The binder, an antibody Fv, covered a surface of helices and loops on a DUF433 domain-containing protein from Cyanophyceae, where a cluster of acidic side chains lay beside aromatic and aliphatic ones. All structures and outcomes described here were computed rather than measured.

Target: MTLQELQERVLQLPLQDRWQLVQQLLGSIQQETLEIGLPLNDEQAFPQIQYWTGTSGQANASIKGTGIRVQTIVIANTEWAWDVNKIAEEYDLSPAQVAEALRFYEAHKAEINDAISSGVALEAAAIHA

Starting design: VH: EVQLVQSGPELKKPGASVKVSCKASGYTSTLFSINWVRQAPGQGLEWMGWISKSDFKPTYADDFKGRFVFSLDTSVSTAYLQISSLKAEDTAVYYCERRSWRGNWGQGTLVTVSS VL: DIQVTQSPSSLSASVGDRVTITCITSTDKYSEINWYQQKPGKVPKLLISGDFNLQPGVPSRFSGSGSGTDFTLTISSLQPEDVATYYCLQKYGDLSTFGQGTKVEIK

Structure prediction before any mutation:
Amino acid sequence: MTLQELQERVLQLPLQDRWQLVQQLLGSIQQETLEIGLPLNDEQAFPQIQYWTGTSGQANASIKGTGIRVQTIVIANTEWAWDVNKIAEEYDLSPAQVAEALRFYEAHKAEINDAISSGVALEAAAIHA
Amino acid sequence: EVQLVQSGPELKKPGASVKVSCKASGYTSTLFSINWVRQAPGQGLEWMGWISKSDFKPTYADDFKGRFVFSLDTSVSTAYLQISSLKAEDTAVYYCERRSWRGNWGQGTLVTVSS
Amino acid sequence: DIQVTQSPSSLSASVGDRVTITCITSTDKYSEINWYQQKPGKVPKLLISGDFNLQPGVPSRFSGSGSGTDFTLTISSLQPEDVATYYCLQKYGDLSTFGQGTKVEIK
């Protein structure tokens, strides 16, 4: 049985049974998390990356406070073969911010590659509030 | 805030050379990657090329390969544009621009070439 | 060299009108567009970098958008102080090129 097939069957359960299953799963996950020390979530692992939504409705992974998208940095690194320092200079970023965006890409490749290949238009965003 | 201060206007004869300077000033003495942009009288902006602070390599637009040379001198936080074998059609305002996400423009340097 | 086509070459509109200026890039790959404003007798000023990042101090009536090869600068409500020539700059790697410019006037 695939995970998708299991999910489809679980979603057919009565609400009370789904609630009970969620509680059991949370307990199991919490216990295993304590025992093996699971990796940090995205907010902890990538504190300089945030999502924002333009007027088109598309969510964009960006460097906090800059409006610079992770995909912009990825294109510069992969298509133009620019190193971290050259990218940092181009976009007025620290090398650490650029490196974090590239690490975020490695953890979210499918999402970022899809954004790159779609060529989605983005609305201008205010750089400061 | 970074400011780019360019050298003053130049009046030259055809065949002469000119060196335009673009000095970065502000809280730091570091120089930046610099775009060079030309605007002939009554005309639009022309991107001439840029020079990278990271590797000191210039890139020139096709029309500016040959007589135009970009350089950086980090000891005085200054970028230079040298134009050799000046022609009448080189008469223009020459701008330096900080090549960055925020961009800053120098005030422009008028170079006039006339016999 | 890369090439970009900017249109229109000039336009005249009333105060409060929505104004759009279009740049079409020479490549269907990963270009960035900067937008510049040059008021008569002044140095150019960067308005929008990377097709959507408004520079500090630029009014929110200015916005950039685009996809693929088509990029647009929009002024949602034209004001008298917006009389200027507007330029796009296509960036592709180490290369850049300016559009021809769009002169914006008030009727």
């Amino acid at each position: 049985m695939t995970l998708q097939e299991l999910q489809e069957r679980v979603l057919q359960l009565p609400l009370q049974d789904r609630w009970q299953l969620v509680q059991q799963l949370l307990g199991s996950i919490q216990q295993e998390t304590l025992e093996i020390g699971l990796p940090l979530n995205d907010e902890q692992a990538f504190p300089q990356i945030q999502y924002w939504t333009g007027t088109s409705g598309q969510a964009n992974a960006s460097i906090k406070g800059t409006g610079i998208r992770v995909q912009t940095i990825v294109i510069a690194n992969t298509e133009w073969a620019w190193d971290v320092n050259k990218i940092a200079e181009e976009y007025d970023l620290s090398p650490a911010q650029v490196a974090e965006a590239l690490r975020f890409y490695e953890a979210h490749k499918a999402e970022i590659n899809d954004a790159i290949s779609s060529g989605v238009a983005l609305e201008a965003a205010a750089i400061h509030a | 805030e970074v400011q780019l201060v360019q050298s003053g206007p130049e009046l030259k004869k055809p065949g002469a050379s000119v060196k335009v300077s673009c000095k970065a000033s502000g809280y730091t003495s570091t120089l930046f990657s610099i775009n060079w942009v030309r605007q002939a009288p009554g005309q639009g902006l022309e991107w001439m090329g840029w020079i990278s602070k990271s590797d000191f390599k210039p890139t020139y637009a096709d029309d500016f390969k040959g007589r135009f040379v970009f350089s950086l001198d980090t000891s005085v936080s200054t970028a230079y544009l040298q134009i050799s074998s000046l022609k009448a059609e080189d008469t223009a305002v020459y701008y330096c621009e900080r090549r960055s996400w925020r961009g800053n423009w120098g005030q422009g340097t008028l170079v006039t070439v006339s016999s | 060299d890369i090439q970009v086509t900017q249109s229109p070459s000039s336009l005249s509109a009333s105060v409060g009108d929505r104004v759009t200026i279009t740049c079409i890039t020479s490549t269907d790959k990963y270009s960035e567009i900067n937008w510049y404003q040059q008021k008569p007798g002044k140095v150019p000023k960067l308005l929008i970098s990377g097709d959507f990042n408004l520079q500090p101090g630029v009014p929110s009536r200015f916005s950039g958008s685009g996809s693929g090869t088509d990029f647009t600068l929009t002024i949602s409500s034209l004001q008298p102080e917006d009389v200027a020539t507007y330029y796009c700059l296509q960036k592709y790697g180490d290369l850049s090129t300016f559009g021809q410019g769009t002169k914006v006037e008030i009727k």

Numbering is sequential along each chain. H: and L: mark the binder's heavy and light chains, and target residues have no prefix. Initially, H:Lys53, H:Arg99 and H:Arg98 formed salt bridges with Glu89, Glu90 and Asp92, respectively, while L:Tyr30 lay against Ile75, Glu79 and Ile116.

The L:Pro56→Ile variant was predicted to bind about as well as the starting design. Neither side chain at this CDR-L2 position held a steady contact with the target. L:Asp51 gained hydrogen bonds to Thr72 and the Arg69 backbone, to no evident benefit, and the replacement was not kept.

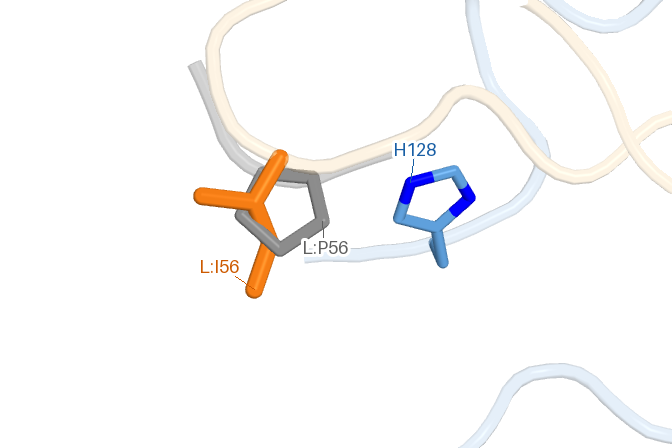
L:Pro56→Ile with target His128, the old side chain in gray, the new one in orange and the target in blue. The close-ups each come from a single predicted structure, whose polar contacts are dashed; some don't hold up in repeat predictions, and the text doesn't count them.

Against the starting design, the variant with L:Phe52→Leu and L:Gly93→Leu was modelled as a far weaker binder. L:Phe52, in CDR-L2, had rested on Arg69, Leu122 and Ala124, while L:Gly93, in CDR-L3, had grazed Trp80 and Trp82. The variant could not be placed reliably, leaving its contacts unknown. Losing a flat ring or crowding the glycine's site could each have been responsible, and both replacements were dropped.

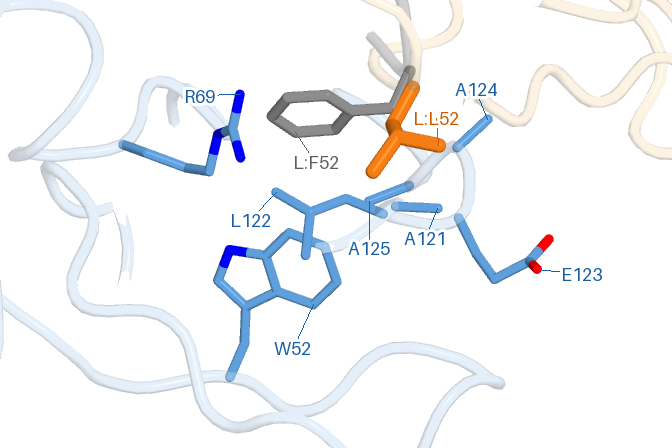
L:Phe52→Leu, with the variant laid onto the earlier pose, among target Trp52, Arg69 and Ala121 through Ala125.

Introducing L:Asn53→Ser was expected to leave binding intact. The CDR-L2 asparagine had lain against Gly67, whereas the smaller serine only brushed Thr66 and Ala125. L:Tyr30 also lost Ile116, and L:Phe52 lost Arg69. These contacts seemed to matter little in this pose, and the starting design stayed.

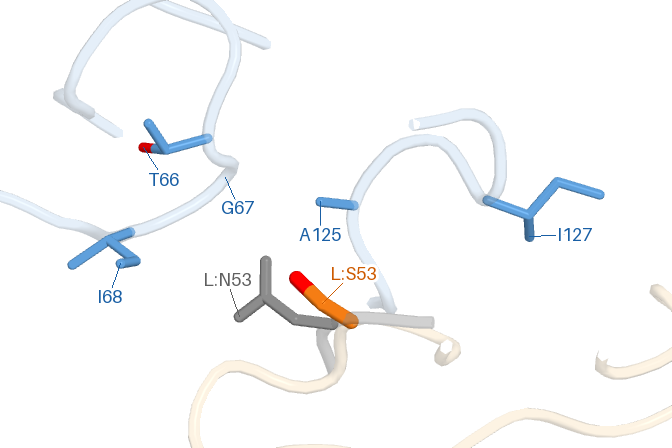
L:Asn53→Ser with target Thr66, Gly67, Ile68, Ala125 and Ile127.

H:Ser100→Arg with L:Pro56→Ala was predicted to preserve affinity. In CDR-H3, the serine's hydrogen bond to Asp92 became an arginine salt bridge, and H:Arg102 formed one too. However, H:Arg98 lost its own bridge to Asp92, and H:Trp101 lost backbone hydrogen bonds to Glu90 and Asp92. The added charge apparently just exchanged one set of partners for another. L:Ala56 made no steady contact, and neither replacement was kept.

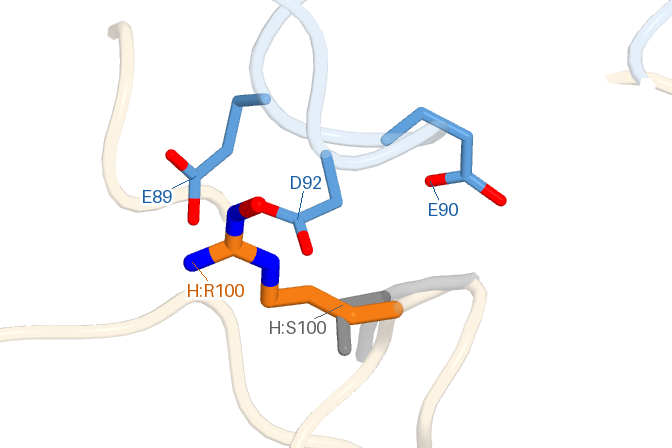
H:Ser100→Arg with target Glu89, Glu90 and Asp92.

The variant combining L:Glu32→Trp and L:Tyr92→Lys was predicted to bind better than the starting design. In CDR-L1, the glutamate had touched Trp80 and hydrogen-bonded to Tyr91. The tryptophan spread across Arg69, Thr72, Ile75 and Trp80, a patch plausibly suited to a broad, mostly nonpolar ring. L:92, in CDR-L3, only skimmed Trp80 before and after.

The pose also shifted, giving H:Ser52, H:Ser54 and the H:Lys53 backbone hydrogen bonds to Glu89, while H:Ser100 and H:Trp101 lost bonds to Asp92 and Glu90, respectively. The tryptophan made the more visible difference, but its effect was not isolated. The pair became the best design so far.

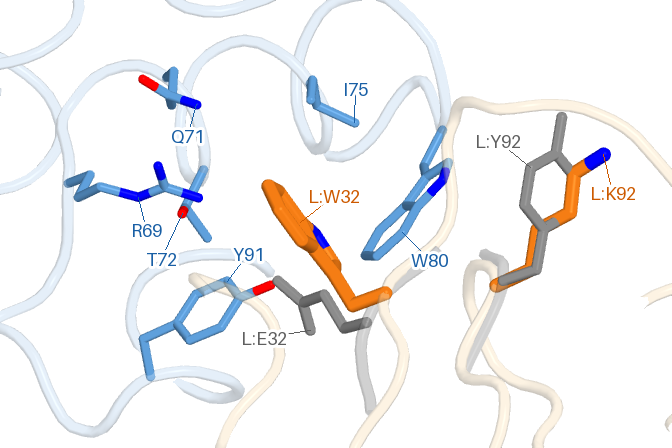
L:Glu32→Trp and L:Tyr92→Lys with target Arg69, Gln71, Thr72, Ile75, Trp80 and Tyr91.

Set against that design, the variant with L:Phe52→Tyr and L:Pro56→Ile was modelled as binding more tightly. Since the shift, L:Phe52 had made only glancing contact with Glu123, whereas the tyrosine settled against Tyr91, ring beside ring. L:Ile56 just reached Ile127, and H:Arg98 lost its salt bridge to Asp92. The isoleucine had been neutral alone, but in a different pose, so the credit could not be divided. Both were carried forward.

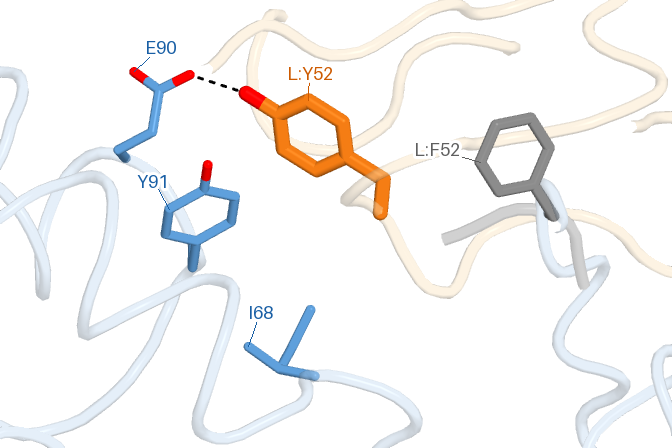
L:Phe52→Tyr, with the old binder laid onto the new pose, beside target Ile68, Glu90 and Tyr91.

Introducing H:Phe32→Lys was expected to raise binding. The CDR-H1 phenylalanine had made no steady contact. The lysine formed salt bridges with Glu89 and Asp92 and a hydrogen bond to the Glu89 backbone, suggesting that a flexible cation fitted between these acids. Hydrogen bonds to Glu89 from H:Ser52, H:Lys53 and H:Ser54 gave way to one from the H:Ser33 backbone, and H:Trp50 came to rest on Trp82 and Lys86. This single replacement joined the best design so far.

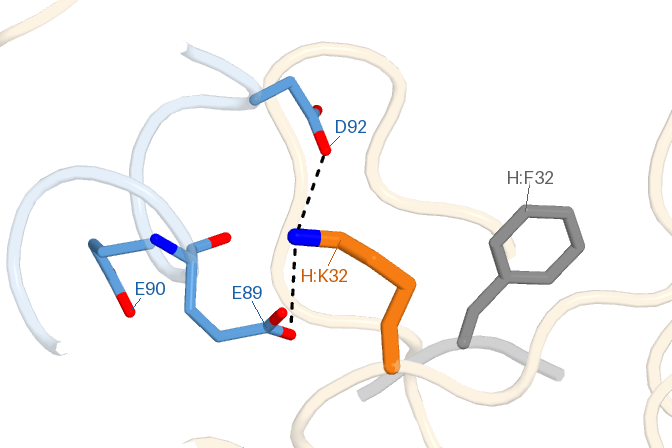
H:Phe32→Lys with target Glu89, Glu90 and Asp92.

H:Lys53→Asp with H:Ser54→Arg, compared with the best design so far, was predicted to reduce affinity. Both original CDR-H2 residues had lain against Glu89, and the serine against Lys86 too. The aspartate put a negative charge near Glu89, while the arginine touched that residue without forming a salt bridge. H:Lys32 lost its bonds to Glu89 as well. Repulsion was a plausible cause, though not separable from the arginine's effect, and the pair was dropped.

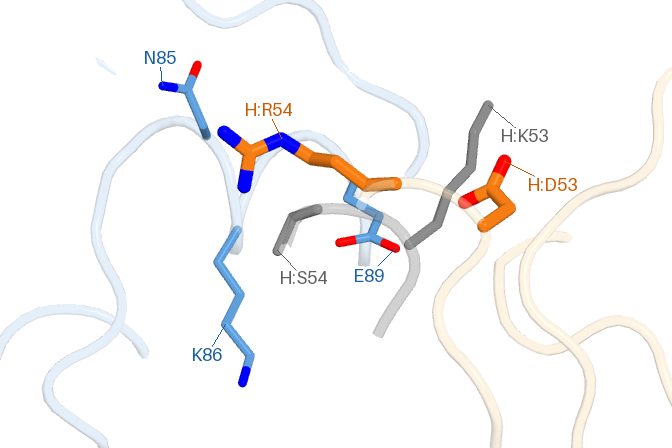
H:Lys53→Asp and H:Ser54→Arg with target Asn85, Lys86 and Glu89.

The variant carrying H:Lys53→Gly and L:Asp51→Leu was predicted to bind far worse. The glycine traded side-chain contact with Glu89 for a backbone hydrogen bond. In CDR-L2, the aspartate had hydrogen-bonded to Tyr91 despite lying near Glu90, while the leucine merely grazed Ala121 and Leu122. The pose moved, and H:Lys32 lost its salt bridge to Asp92. The aspartate's bond may have been worth more than its repulsion cost, although the glycine could also have unsettled CDR-H2. Neither was kept.

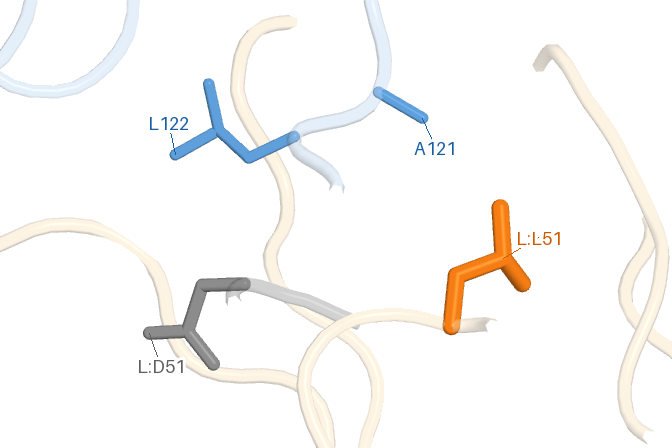
L:Asp51→Leu, with the old binder laid onto the new pose, near target Ala121 and Leu122.

Against the best design so far, the L:Tyr30→Leu and L:Tyr52→Glu variant was modelled as the weaker binder. The CDR-L1 leucine retained Glu79 and a backbone hydrogen bond to Trp80, but no longer reached Ile75 or Ile116. L:Glu52 kept the tyrosine's contact with Ile68 while losing Tyr91 and a hydrogen bond to the Glu90 backbone. Either the lost ring surface or the added acid could have explained the decline, and both tyrosines stayed.

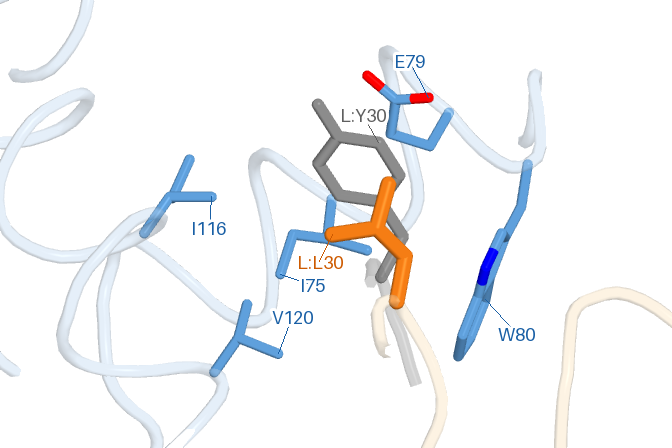
L:Tyr30→Leu with target Ile75, Glu79, Trp80, Ile116 and Val120.

Introducing H:Lys32→Arg and L:Trp32→Glu was expected to lower binding sharply. The arginine still bridged to Asp92 but only leaned on Glu89. The glutamate returned to Tyr91, giving up the tryptophan's contacts with Arg69, Thr72, Ile75 and Trp80. The pose shifted, and H:Trp101 regained its backbone bond to Glu90, as in the starting design. This fitted the idea that the tryptophan supported the newer pose, though the arginine may have contributed to the loss. The pair was discarded.

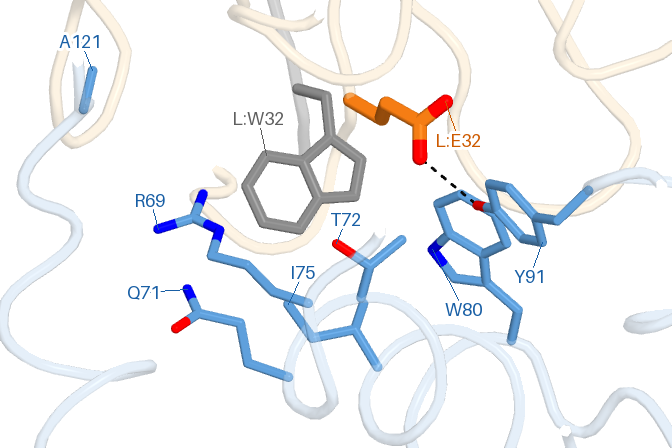
L:Trp32→Glu with target Arg69, Gln71, Thr72, Ile75, Trp80, Tyr91 and Ala121.

L:Leu54→Glu, compared with the best design so far, was predicted to preserve affinity. The CDR-L2 leucine had lain on Thr66, Gly67 and Ile127, and the glutamate made no steady contact. Those loop contacts therefore seemed dispensable, but with nothing gained the leucine remained.

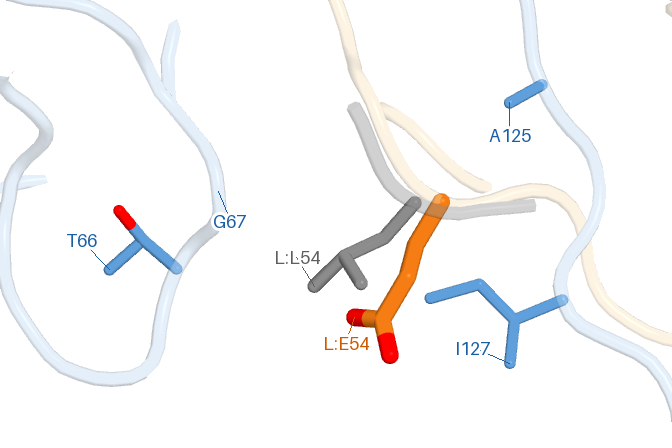
L:Leu54→Glu with target Thr66, Gly67, Ala125 and Ile127.

The L:Tyr52→Phe variant was predicted to bind about the same. Phenylalanine kept the contacts with Ile68 and Tyr91 and lost the hydrogen bond to the Glu90 backbone. The ring thus appeared to matter more than the hydroxyl, which also cautioned against crediting the earlier gain to tyrosine alone. The tyrosine was retained.

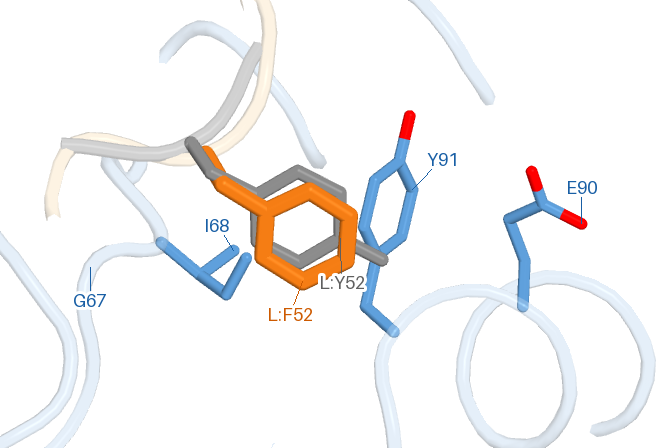
L:Tyr52→Phe with target Gly67, Ile68, Glu90 and Tyr91.

Next to the best design so far, the variant with H:Trp50→Glu and H:Arg99→His was modelled as binding more weakly. The CDR-H2 tryptophan had covered Trp82 and Lys86, whereas the glutamate sat near the like charge of Glu90. In CDR-H3, the shorter, mostly neutral histidine only brushed Glu90 and Tyr91, losing the arginine's salt bridge to Glu90. Both changes probably made the binder a poorer match for that acid, and neither was kept.

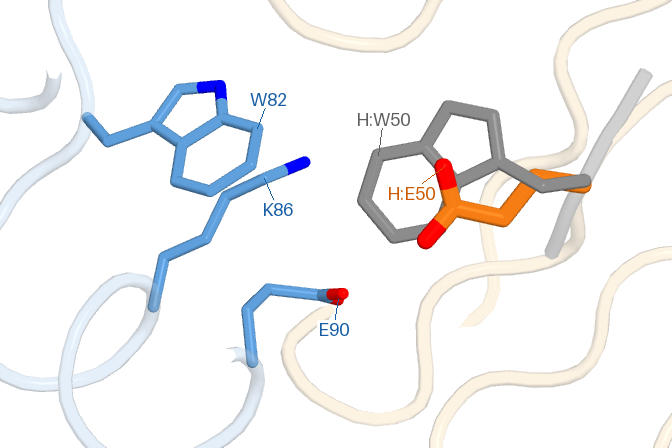
H:Trp50→Glu with target Trp82, Lys86 and Glu90.

Introducing H:Lys53→Arg and L:Leu54→Glu was expected to leave binding intact. The arginine lay against Glu89 as the lysine had, suggesting that either long cation would serve. The glutamate traded the leucine's close contacts for faint ones with Thr66 and Ile127, in keeping with its neutral result alone. The pair was not adopted.

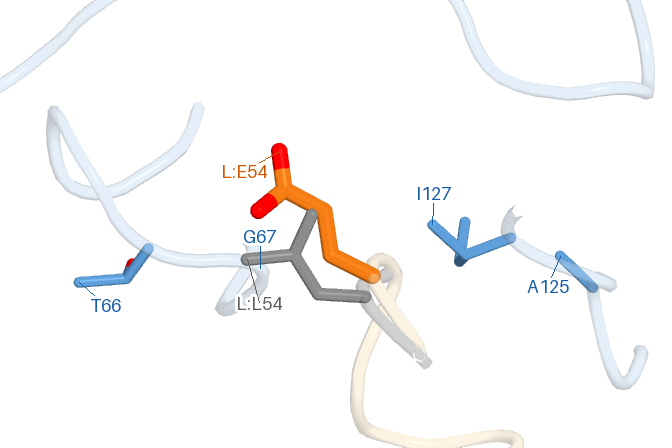
L:Leu54→Glu with target Thr66, Gly67, Ala125 and Ile127.

The best design overall carried H:Phe32→Lys, L:Glu32→Trp, L:Phe52→Tyr, L:Pro56→Ile and L:Tyr92→Lys. It had a confidently modelled interface and was predicted to bind far better than the starting design.

Final design: VH: EVQLVQSGPELKKPGASVKVSCKASGYTSTLKSINWVRQAPGQGLEWMGWISKSDFKPTYADDFKGRFVFSLDTSVSTAYLQISSLKAEDTAVYYCERRSWRGNWGQGTLVTVSS VL: DIQVTQSPSSLSASVGDRVTITCITSTDKYSWINWYQQKPGKVPKLLISGDYNLQIGVPSRFSGSGSGTDFTLTISSLQPEDVATYYCLQKKGDLSTFGQGTKVEIK

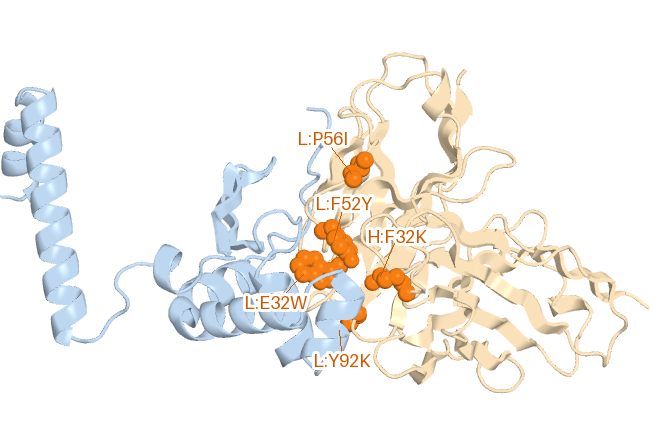
The whole final complex, with the target in pale blue, the binder in pale orange and side chains that differ from the start as orange spheres.

The predictions favored positive charge facing the target's acidic cluster, most clearly lysine at H:32 between Glu89 and Asp92, the only gain traced to a single replacement. They also favored, on evidence largely from paired replacements, arginine at H:99 by Glu90, lysine or arginine at H:53, and aromatic rings on the neighboring surface. Those rings were tryptophan at L:32 over Arg69, Thr72, Ile75 and Trp80, tyrosine at L:30 on Ile75 and Ile116, tyrosine or phenylalanine at L:52 on Ile68 and Tyr91, and tryptophan at H:50 on Trp82 and Lys86. L:54 tolerated losing its contacts. The predictions argued against trading those rings for smaller or acidic side chains, adding acids near Glu89 or Glu90, or assuming that an existing acid such as L:Asp51, bonded to Tyr91, could safely be removed.